# Mutating a nanobody against a PD(D/E)XK endonuclease domain

The target is a PD(D/E)XK endonuclease domain-containing protein.

Target sequence: MTSLIRNRNQVKQVIDFTGVQNGNMHPSDVDFVLEFDNHVLILGEVKRKYNKIPTGQKLILERIIDKWGEGGIALKVEHEYKDDKTNIPLDECVVTARYYKGNWTYFKEPKNFISYINKIGKHFNCSKCKF

Starting nanobody, numbered sequentially along the chain: QVQLVESGGGLVQAGASLRLSCAASGSTVNSPLSRMGWYRQAPGKQRELVAAITNVFDSTNYADSVKGRFTISRDRAKNMVYLQMNSLKPEDTAVYYCNFDAMSGPEDEESWGQGTQVTVSS

Predicted complex (target, then binder):
Amino acid sequence: MTSLIRNRNQVKQVIDFTGVQNGNMHPSDVDFVLEFDNHVLILGEVKRKYNKIPTGQKLILERIIDKWGEGGIALKVEHEYKDDKTNIPLDECVVTARYYKGNWTYFKEPKNFISYINKIGKHFNCSKCKF
Amino acid sequence: QVQLVESGGGLVQAGASLRLSCAASGSTVNSPLSRMGWYRQAPGKQRELVAAITNVFDSTNYADSVKGRFTISRDRAKNMVYLQMNSLKPEDTAVYYCNFDAMSGPEDEESWGQGTQVTVSS
């Protein structure tokens, strides 16, 4: 299996948002995006277990998903790596919450990432959303 | 928890039609992230999807073997899901199961009916 991280030196460089500010406005990022044919949009934020999505980032996810419409969903994804030097394999992560049509749902039990993404594909009738 | 009751199975000749009905009840039957469908299982074979309808987009999905012959539909007011089966073939002989699947609140939810037999004779 070939890794999708192709230029590790450039990936280790942090993009510094300092200097792109107007009051409280500054750039934000999204950890991953899956978009299918202008039909389904999945946004994800990846956090270490017990960390919360900051309020500002959470609002950005909600607003993008709300504008996308019925096929939009945002996910809180978690991992248990404790140091900041380990690459985080997304397929080993778990989904702990989702945002859909104005509501966050927090799961009692974490869902395997691949299993949950495939379930989204099934429920949104999106055959390309299968891994 | 959703409960499912199928009806409408029976013995028919090849080329005939049947309409299966699935009555759904329960507090989560109208979940916005839900999917209902029909599966079938013939003796000695694995259970297979026949048709499904999703709450997202009201989209339908059919197995290749039934496209053009079968139609899934929903009556939201009666909480009913139907499978209209036209041009029936002996190969359609199976037990047909209604299925409900939801990306539920804190917990996953899936329910199955008890099944209804469809037999198509030559």

Every structure and binding verdict here comes from computation rather than experiment.

## Mutant 1

Q: How does Asp101Glu in the binder's CDR3 rate?

A: Neutral, most likely, so the starting design remains the parent. Asp101 forms salt bridges with target Lys119 and Lys122 and hydrogen-bonds to His123. The longer glutamate keeps only the Lys122 bridge, while binder Ser104 gains a backbone hydrogen bond to target Thr105, which may compensate.

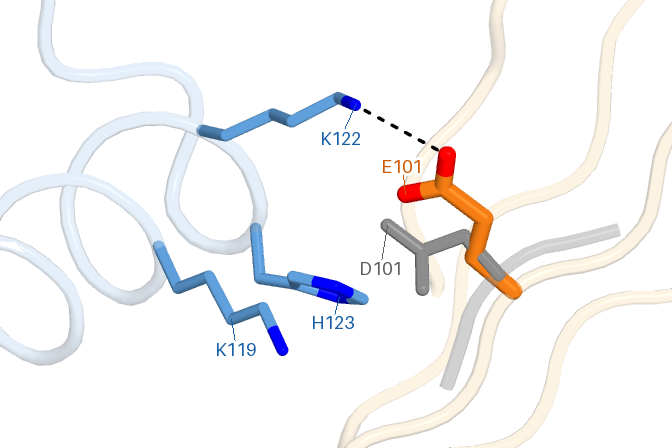
Asp101Glu beside target Lys119, Lys122 and His123, with the old side chain gray, the new one orange and target residues blue. Only one of the repeated predictions is pictured each time, with dashes for its possible hydrogen bonds; the text goes by what most predictions agree on, which may be fewer bonds.

## Mutant 2

Q: Would Asp58Gly in CDR2 be worth keeping?

A: No, predicted binding declines sharply, with no reliable bound arrangement. Asp58 has no steady target partner, so contacts don't explain this. Glycine may make the loop too flexible.

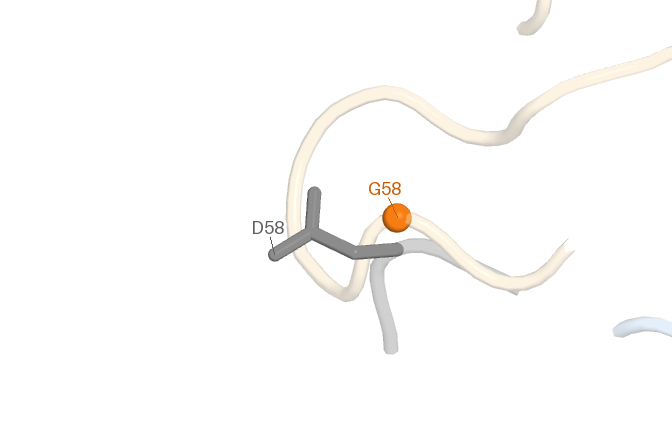
Asp58Gly laid onto the parent's pose, with no target residue close enough to draw.

## Mutant 3

Q: Is Asp101Thr beneficial, detrimental or neutral?

A: Strongly detrimental in the prediction, which can no longer place the binder with confidence. Threonine cannot form aspartate's salt bridges to target Lys119 and Lys122. Since glutamate is tolerated, negative charge probably matters beside this helix.

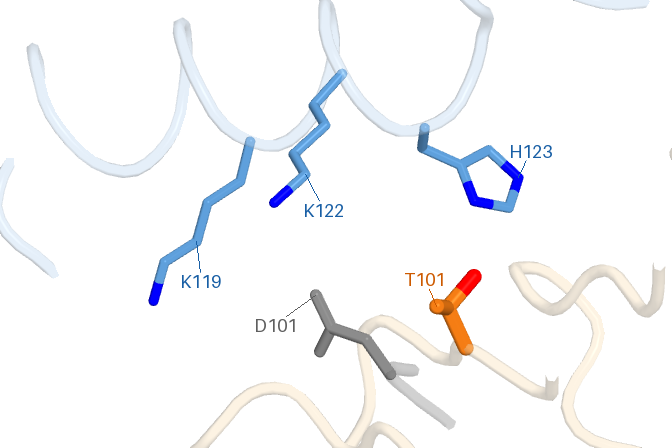
Asp101Thr beside target Lys119, Lys122 and His123.

## Mutant 4

Q: Do Pro32Leu, Ser104Thr and Pro106Ile sacrifice binding strength?

A: No, predicted strength is about preserved, and the parent stays. In CDR1, Leu32 rests against target Tyr100 and Lys101, where proline only grazed Tyr100. In CDR3, positions 104 and 106 lose their backbone hydrogen bonds to target Arg98 and Lys108. The gain and losses may cancel.

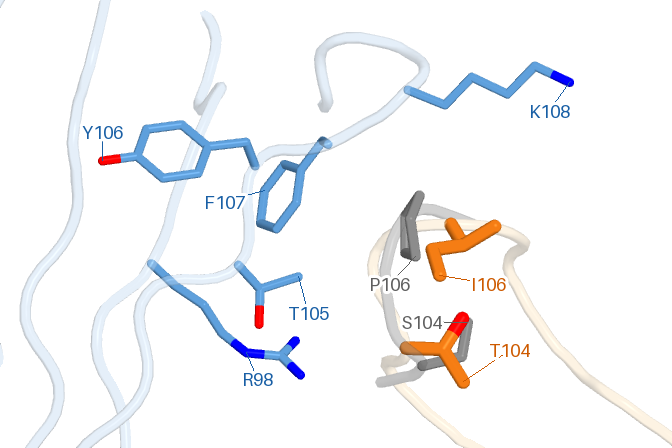
Pro106Ile and Ser104Thr near target Arg98, Thr105 and Lys108.

## Mutant 5

Q: How do Val56Met, Asp101Lys and Glu107Gln rate together?

A: Very harmful, most likely, and no dependable complex emerges. In the parent, Val56 touches target Glu70 and Phe124, while Asp101 and Glu107 pair with target lysines. Removing both acids and adding positive charge near target Lys119 and Lys122 is a plausible cause, though the larger methionine may contribute.

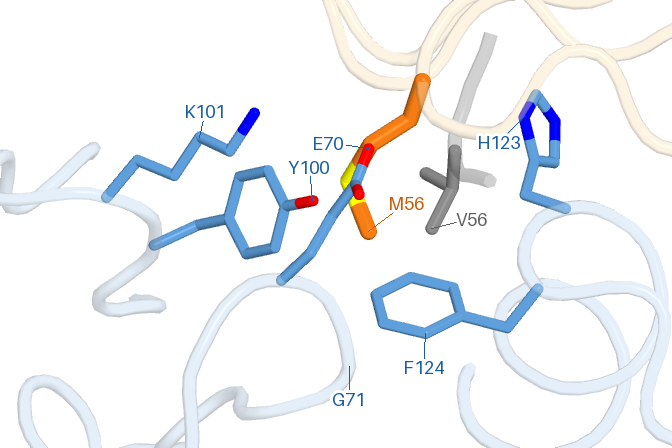
Val56Met laid onto the parent's pose, near target Glu70, Tyr100 and Phe124.

## Mutant 6

Q: Would Arg35Ser, Val56Lys and Thr60Val be worth adopting?

A: No, modelled binding falls steeply and the binder's placement becomes uncertain. Serine may be too short to replace Arg35 against target Lys122, and lysine brings a long, charged side chain beside target Phe124. Valine might also disturb Thr60's backbone hydrogen bond to target Asn125. These effects cannot be separated.

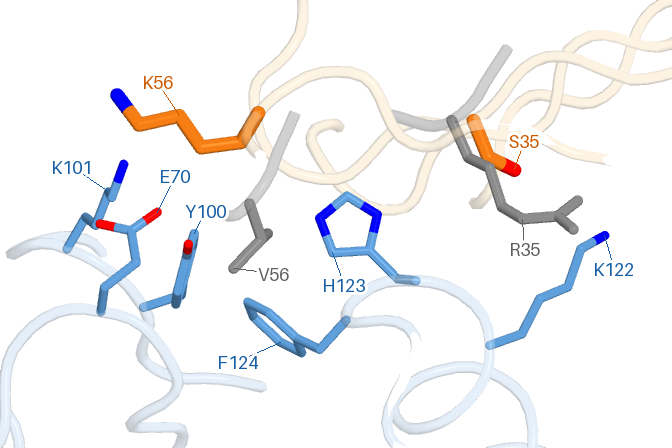
Val56Lys and Arg35Ser near target Glu70, Lys122 and Phe124.

## Mutant 7

Q: Which label fits Phe57Glu, Asp101Ser and Gly105Phe: beneficial, detrimental or neutral?

A: Detrimental by a wide computed margin, without a trustworthy pose. Phe57 lies against target His39, Glu70 and Gly71, where glutamate could be repelled by Glu70. Ser101 lacks the charge for salt bridges, and Phe105 adds bulk where glycine skims target Arg98, Thr105 and Phe107. Any of these could be responsible.

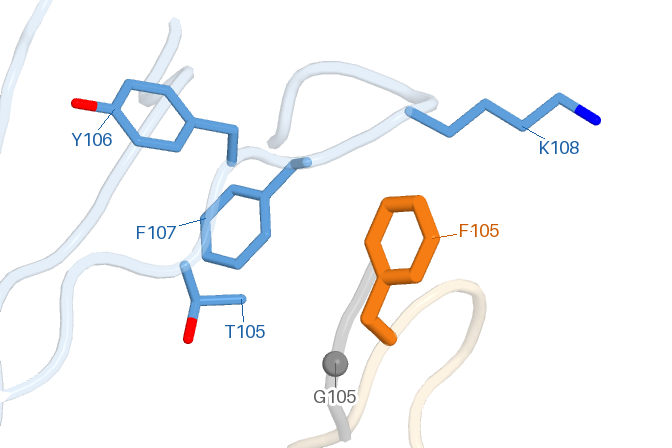
Gly105Phe beside target Thr105, Tyr106, Phe107 and Lys108.

## Mutant 8

Q: Do Arg35Leu, Val56Ala and Asp101Glu cost binding strength?

A: No, predicted strength improves greatly, and this becomes the parent. In CDR1, Arg35 held a positive charge close to target Lys122, whereas leucine nestles against Lys122 and His123 without that repulsion. Ala56 retains valine's contacts with target Glu70 and Phe124, and Glu101 again bridges only to Lys122.

Binder Phe57 now also reaches target Phe124, and binder Ser104 and Pro106 engage target Thr105. Since Asp101Glu alone is neutral, relief of charge repulsion is an attractive explanation, but the smaller Ala56 may share the credit.

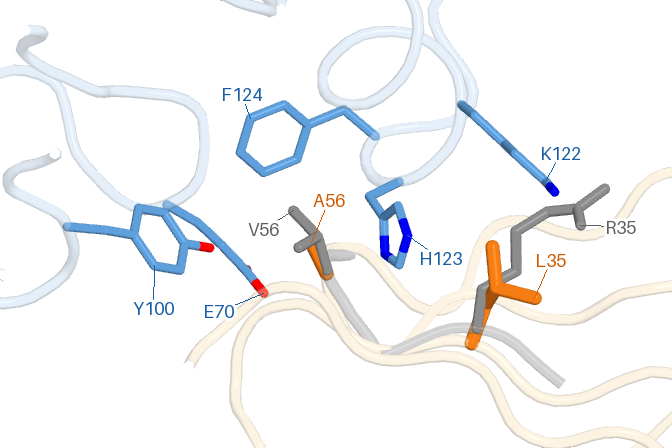
Val56Ala and Arg35Leu near target Glu70, Lys122, His123 and Phe124.

## Mutant 9

Q: How do Phe57Val, Ser59Asn and Thr60His in CDR2 rate?

A: Very harmful, most likely. Val57 keeps target Phe124 but loses His39, Gly71 and Glu70, including the backbone hydrogen bond. Binder Ala56 also loses Glu70, and positions 59 and 60, formerly engaged with target Asn125, now only brush it. The loop appears to loosen as a whole.

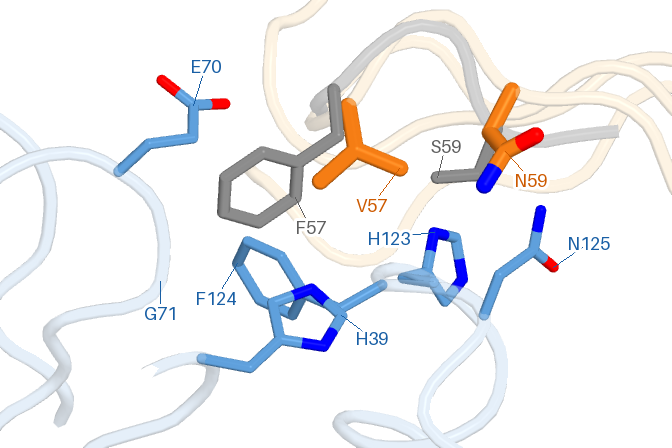
Phe57Val and Ser59Asn near target His39, Glu70, Phe124 and Asn125.

## Mutant 10

Q: Would Thr60Ser, Ala102Asn and Pro106Leu be worth keeping?

A: Yes, predicted binding improves, and all three pass into the new parent. Ser60 keeps the backbone hydrogen bond to target Asn125, and binder Ser59 and Asn61 add hydrogen bonds to that same residue. Perhaps the smaller serine lets CDR2 settle closer.

Asn102, like alanine, only grazes target His123. Leu106 keeps the backbone bond to target Lys108 but loses proline's snug fit against Thr105 and Lys108, and binder Ser104 loses its bond to Thr105.

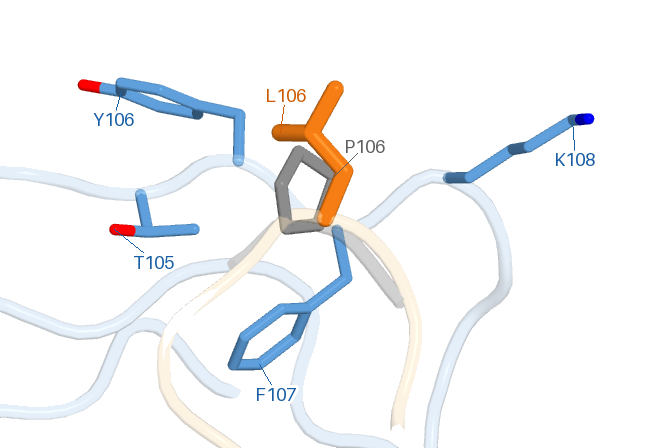
Pro106Leu beside target Thr105, Tyr106, Phe107 and Lys108.

## Mutant 11

Q: Are Leu35Glu, Ser60Tyr and Gly105Gln beneficial, detrimental or neutral?

A: Severely detrimental in the model, which finds no convincing complex. Glutamate might seem suited to target Lys122, but it replaces leucine's nonpolar contact with Lys122 and His123. Tyr60 and Gln105 may also crowd target Asn125 and Phe107 respectively, so no single culprit stands out.

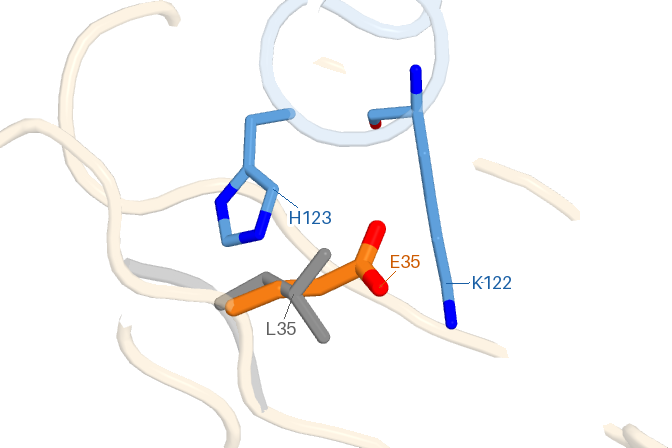
Leu35Glu laid onto the parent's pose, beside target Lys122 and His123.

## Mutant 12

Q: Do Ser34Ala, Ser59Ala and Gly105Arg sacrifice binding strength?

A: Yes, much of the predicted strength goes, along with any clear pose. Ala59 lacks the hydroxyl that likely bonds to target Asn125. Arg105 puts bulk and positive charge into a loop facing target lysines. Ser34 has only a glancing contact with target His123, leaving its role unclear.

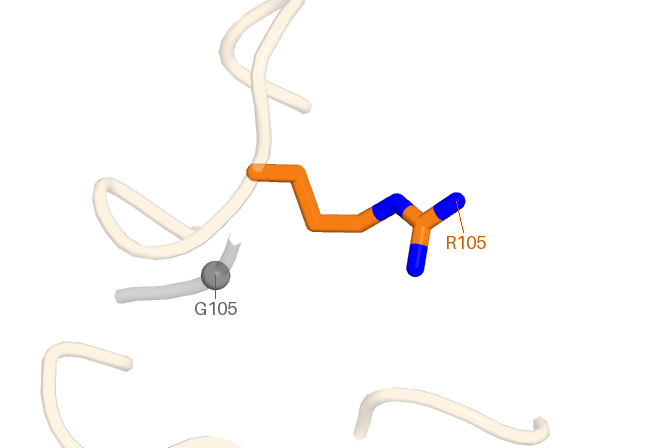
Gly105Arg, with no target residue close enough to draw.

## Mutant 13

Q: How does the reversion Leu106Pro rate?

A: Beneficial, most likely, and it becomes the parent. Proline keeps the backbone-to-backbone hydrogen bond with target Lys108 and regains contact with Thr105. Its ring may also steady CDR3. This suggests that mutant 10 gains from Thr60Ser, Ala102Asn or both, in spite of its leucine.

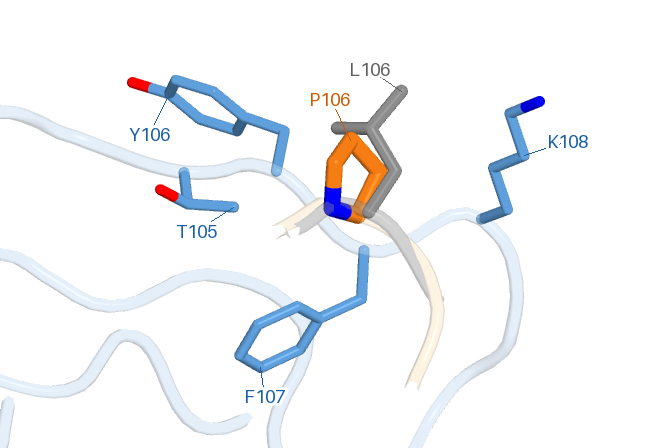
Leu106Pro beside target Thr105, Tyr106, Phe107 and Lys108.

## Mutant 14

Q: Would Leu35Arg, Thr54Gly and Asn102Ser be worth adopting?

A: No, computed binding declines heavily. Arg35 keeps contact with target His123 and hydrogen-bonds to the Lys122 backbone, but returns positive charge to that helix. Positions 54 and 102 lose touch with target His123, although binder Leu33 now reaches it. Binder Ser59 and Asn61 also lose their hydrogen bonds to target Asn125, perhaps because Gly54 loosens CDR2.

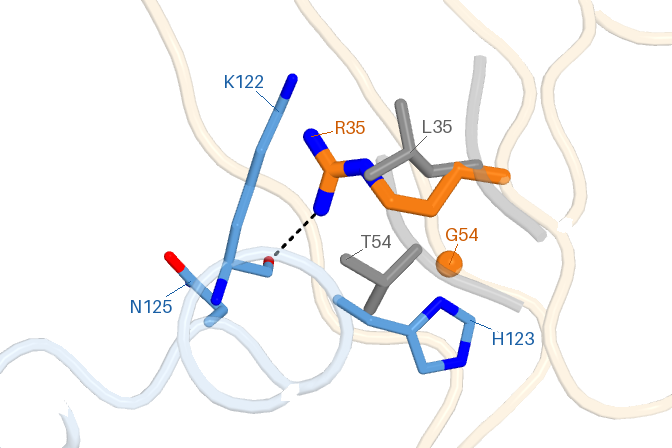
Leu35Arg and Thr54Gly near target Lys122, His123 and Asn125.

## Mutant 15

Q: Which label fits Ala56Arg, Phe57His and Met103Asn: beneficial, detrimental or neutral?

A: Strongly detrimental by prediction, with no well-defined binding mode. Met103 sits among target Tyr116, Lys119, Ile120 and His123, where a shorter, polar asparagine probably fits poorly. Arg56 and His57 also replace nonpolar contacts with target Phe124, so the loss cannot be assigned to one mutation.

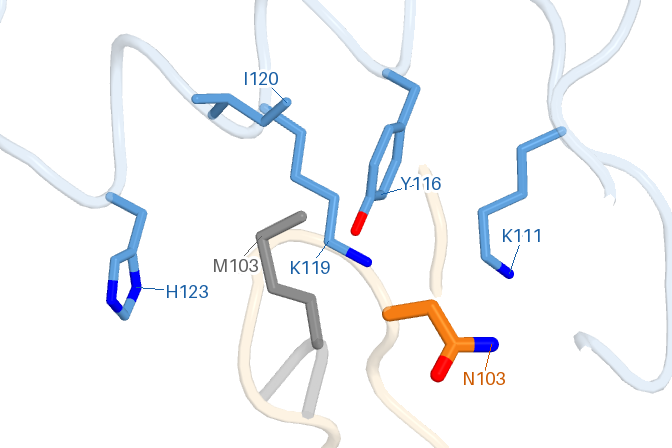
Met103Asn near target Tyr116, Lys119, Ile120 and His123.

## The resulting design

The best design is mutant 13: QVQLVESGGGLVQAGASLRLSCAASGSTVNSPLSLMGWYRQAPGKQRELVAAITNAFDSSNYADSVKGRFTISRDRAKNMVYLQMNSLKPEDTAVYYCNFENMSGPEDEESWGQGTQVTVSS

It carries Arg35Leu, Val56Ala, Thr60Ser, Asp101Glu and Ala102Asn. It is predicted to bind far better than the starting nanobody, with a confidently modelled interface.

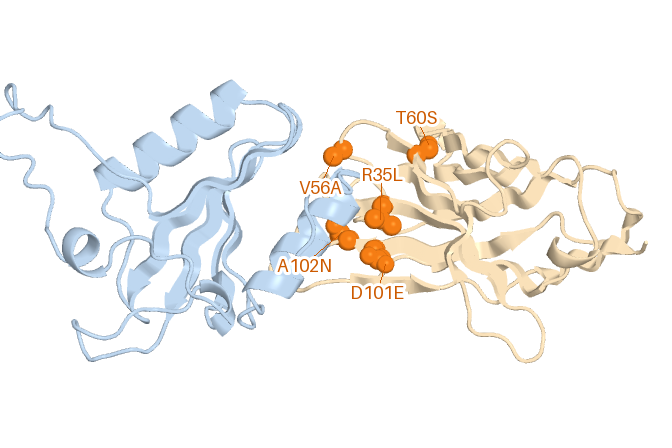
The final complex, with the target pale blue, the binder pale orange and side chains that differ from the start as orange spheres.

## What this target wants

Along the target's lysine-bearing helix, the predictions favor an acid at binder position 101, either aspartate or glutamate. They also favor Leu35, Thr54 and Met103 around target His123. Further along CDR3, proline is preferred to leucine at 106, while Glu107 and Asp108 pair with target Lys108, Lys111 and Lys119.

Around target Phe124, the favored binder offers nonpolar Leu33, small Ala56 and aromatic Phe57. Target Asn125 is best met by compact, polar residues: binder Ser59, Ser60 and Asn61.

The clearest mutations to avoid are Asp101Thr and Asp58Gly, each predicted to be very harmful alone. The predictions also disfavor charged or polar residues at binder position 35, long side chains at 56, bulky ones at 60, and replacing Phe57 or Gly105, though that evidence comes only from combined mutations.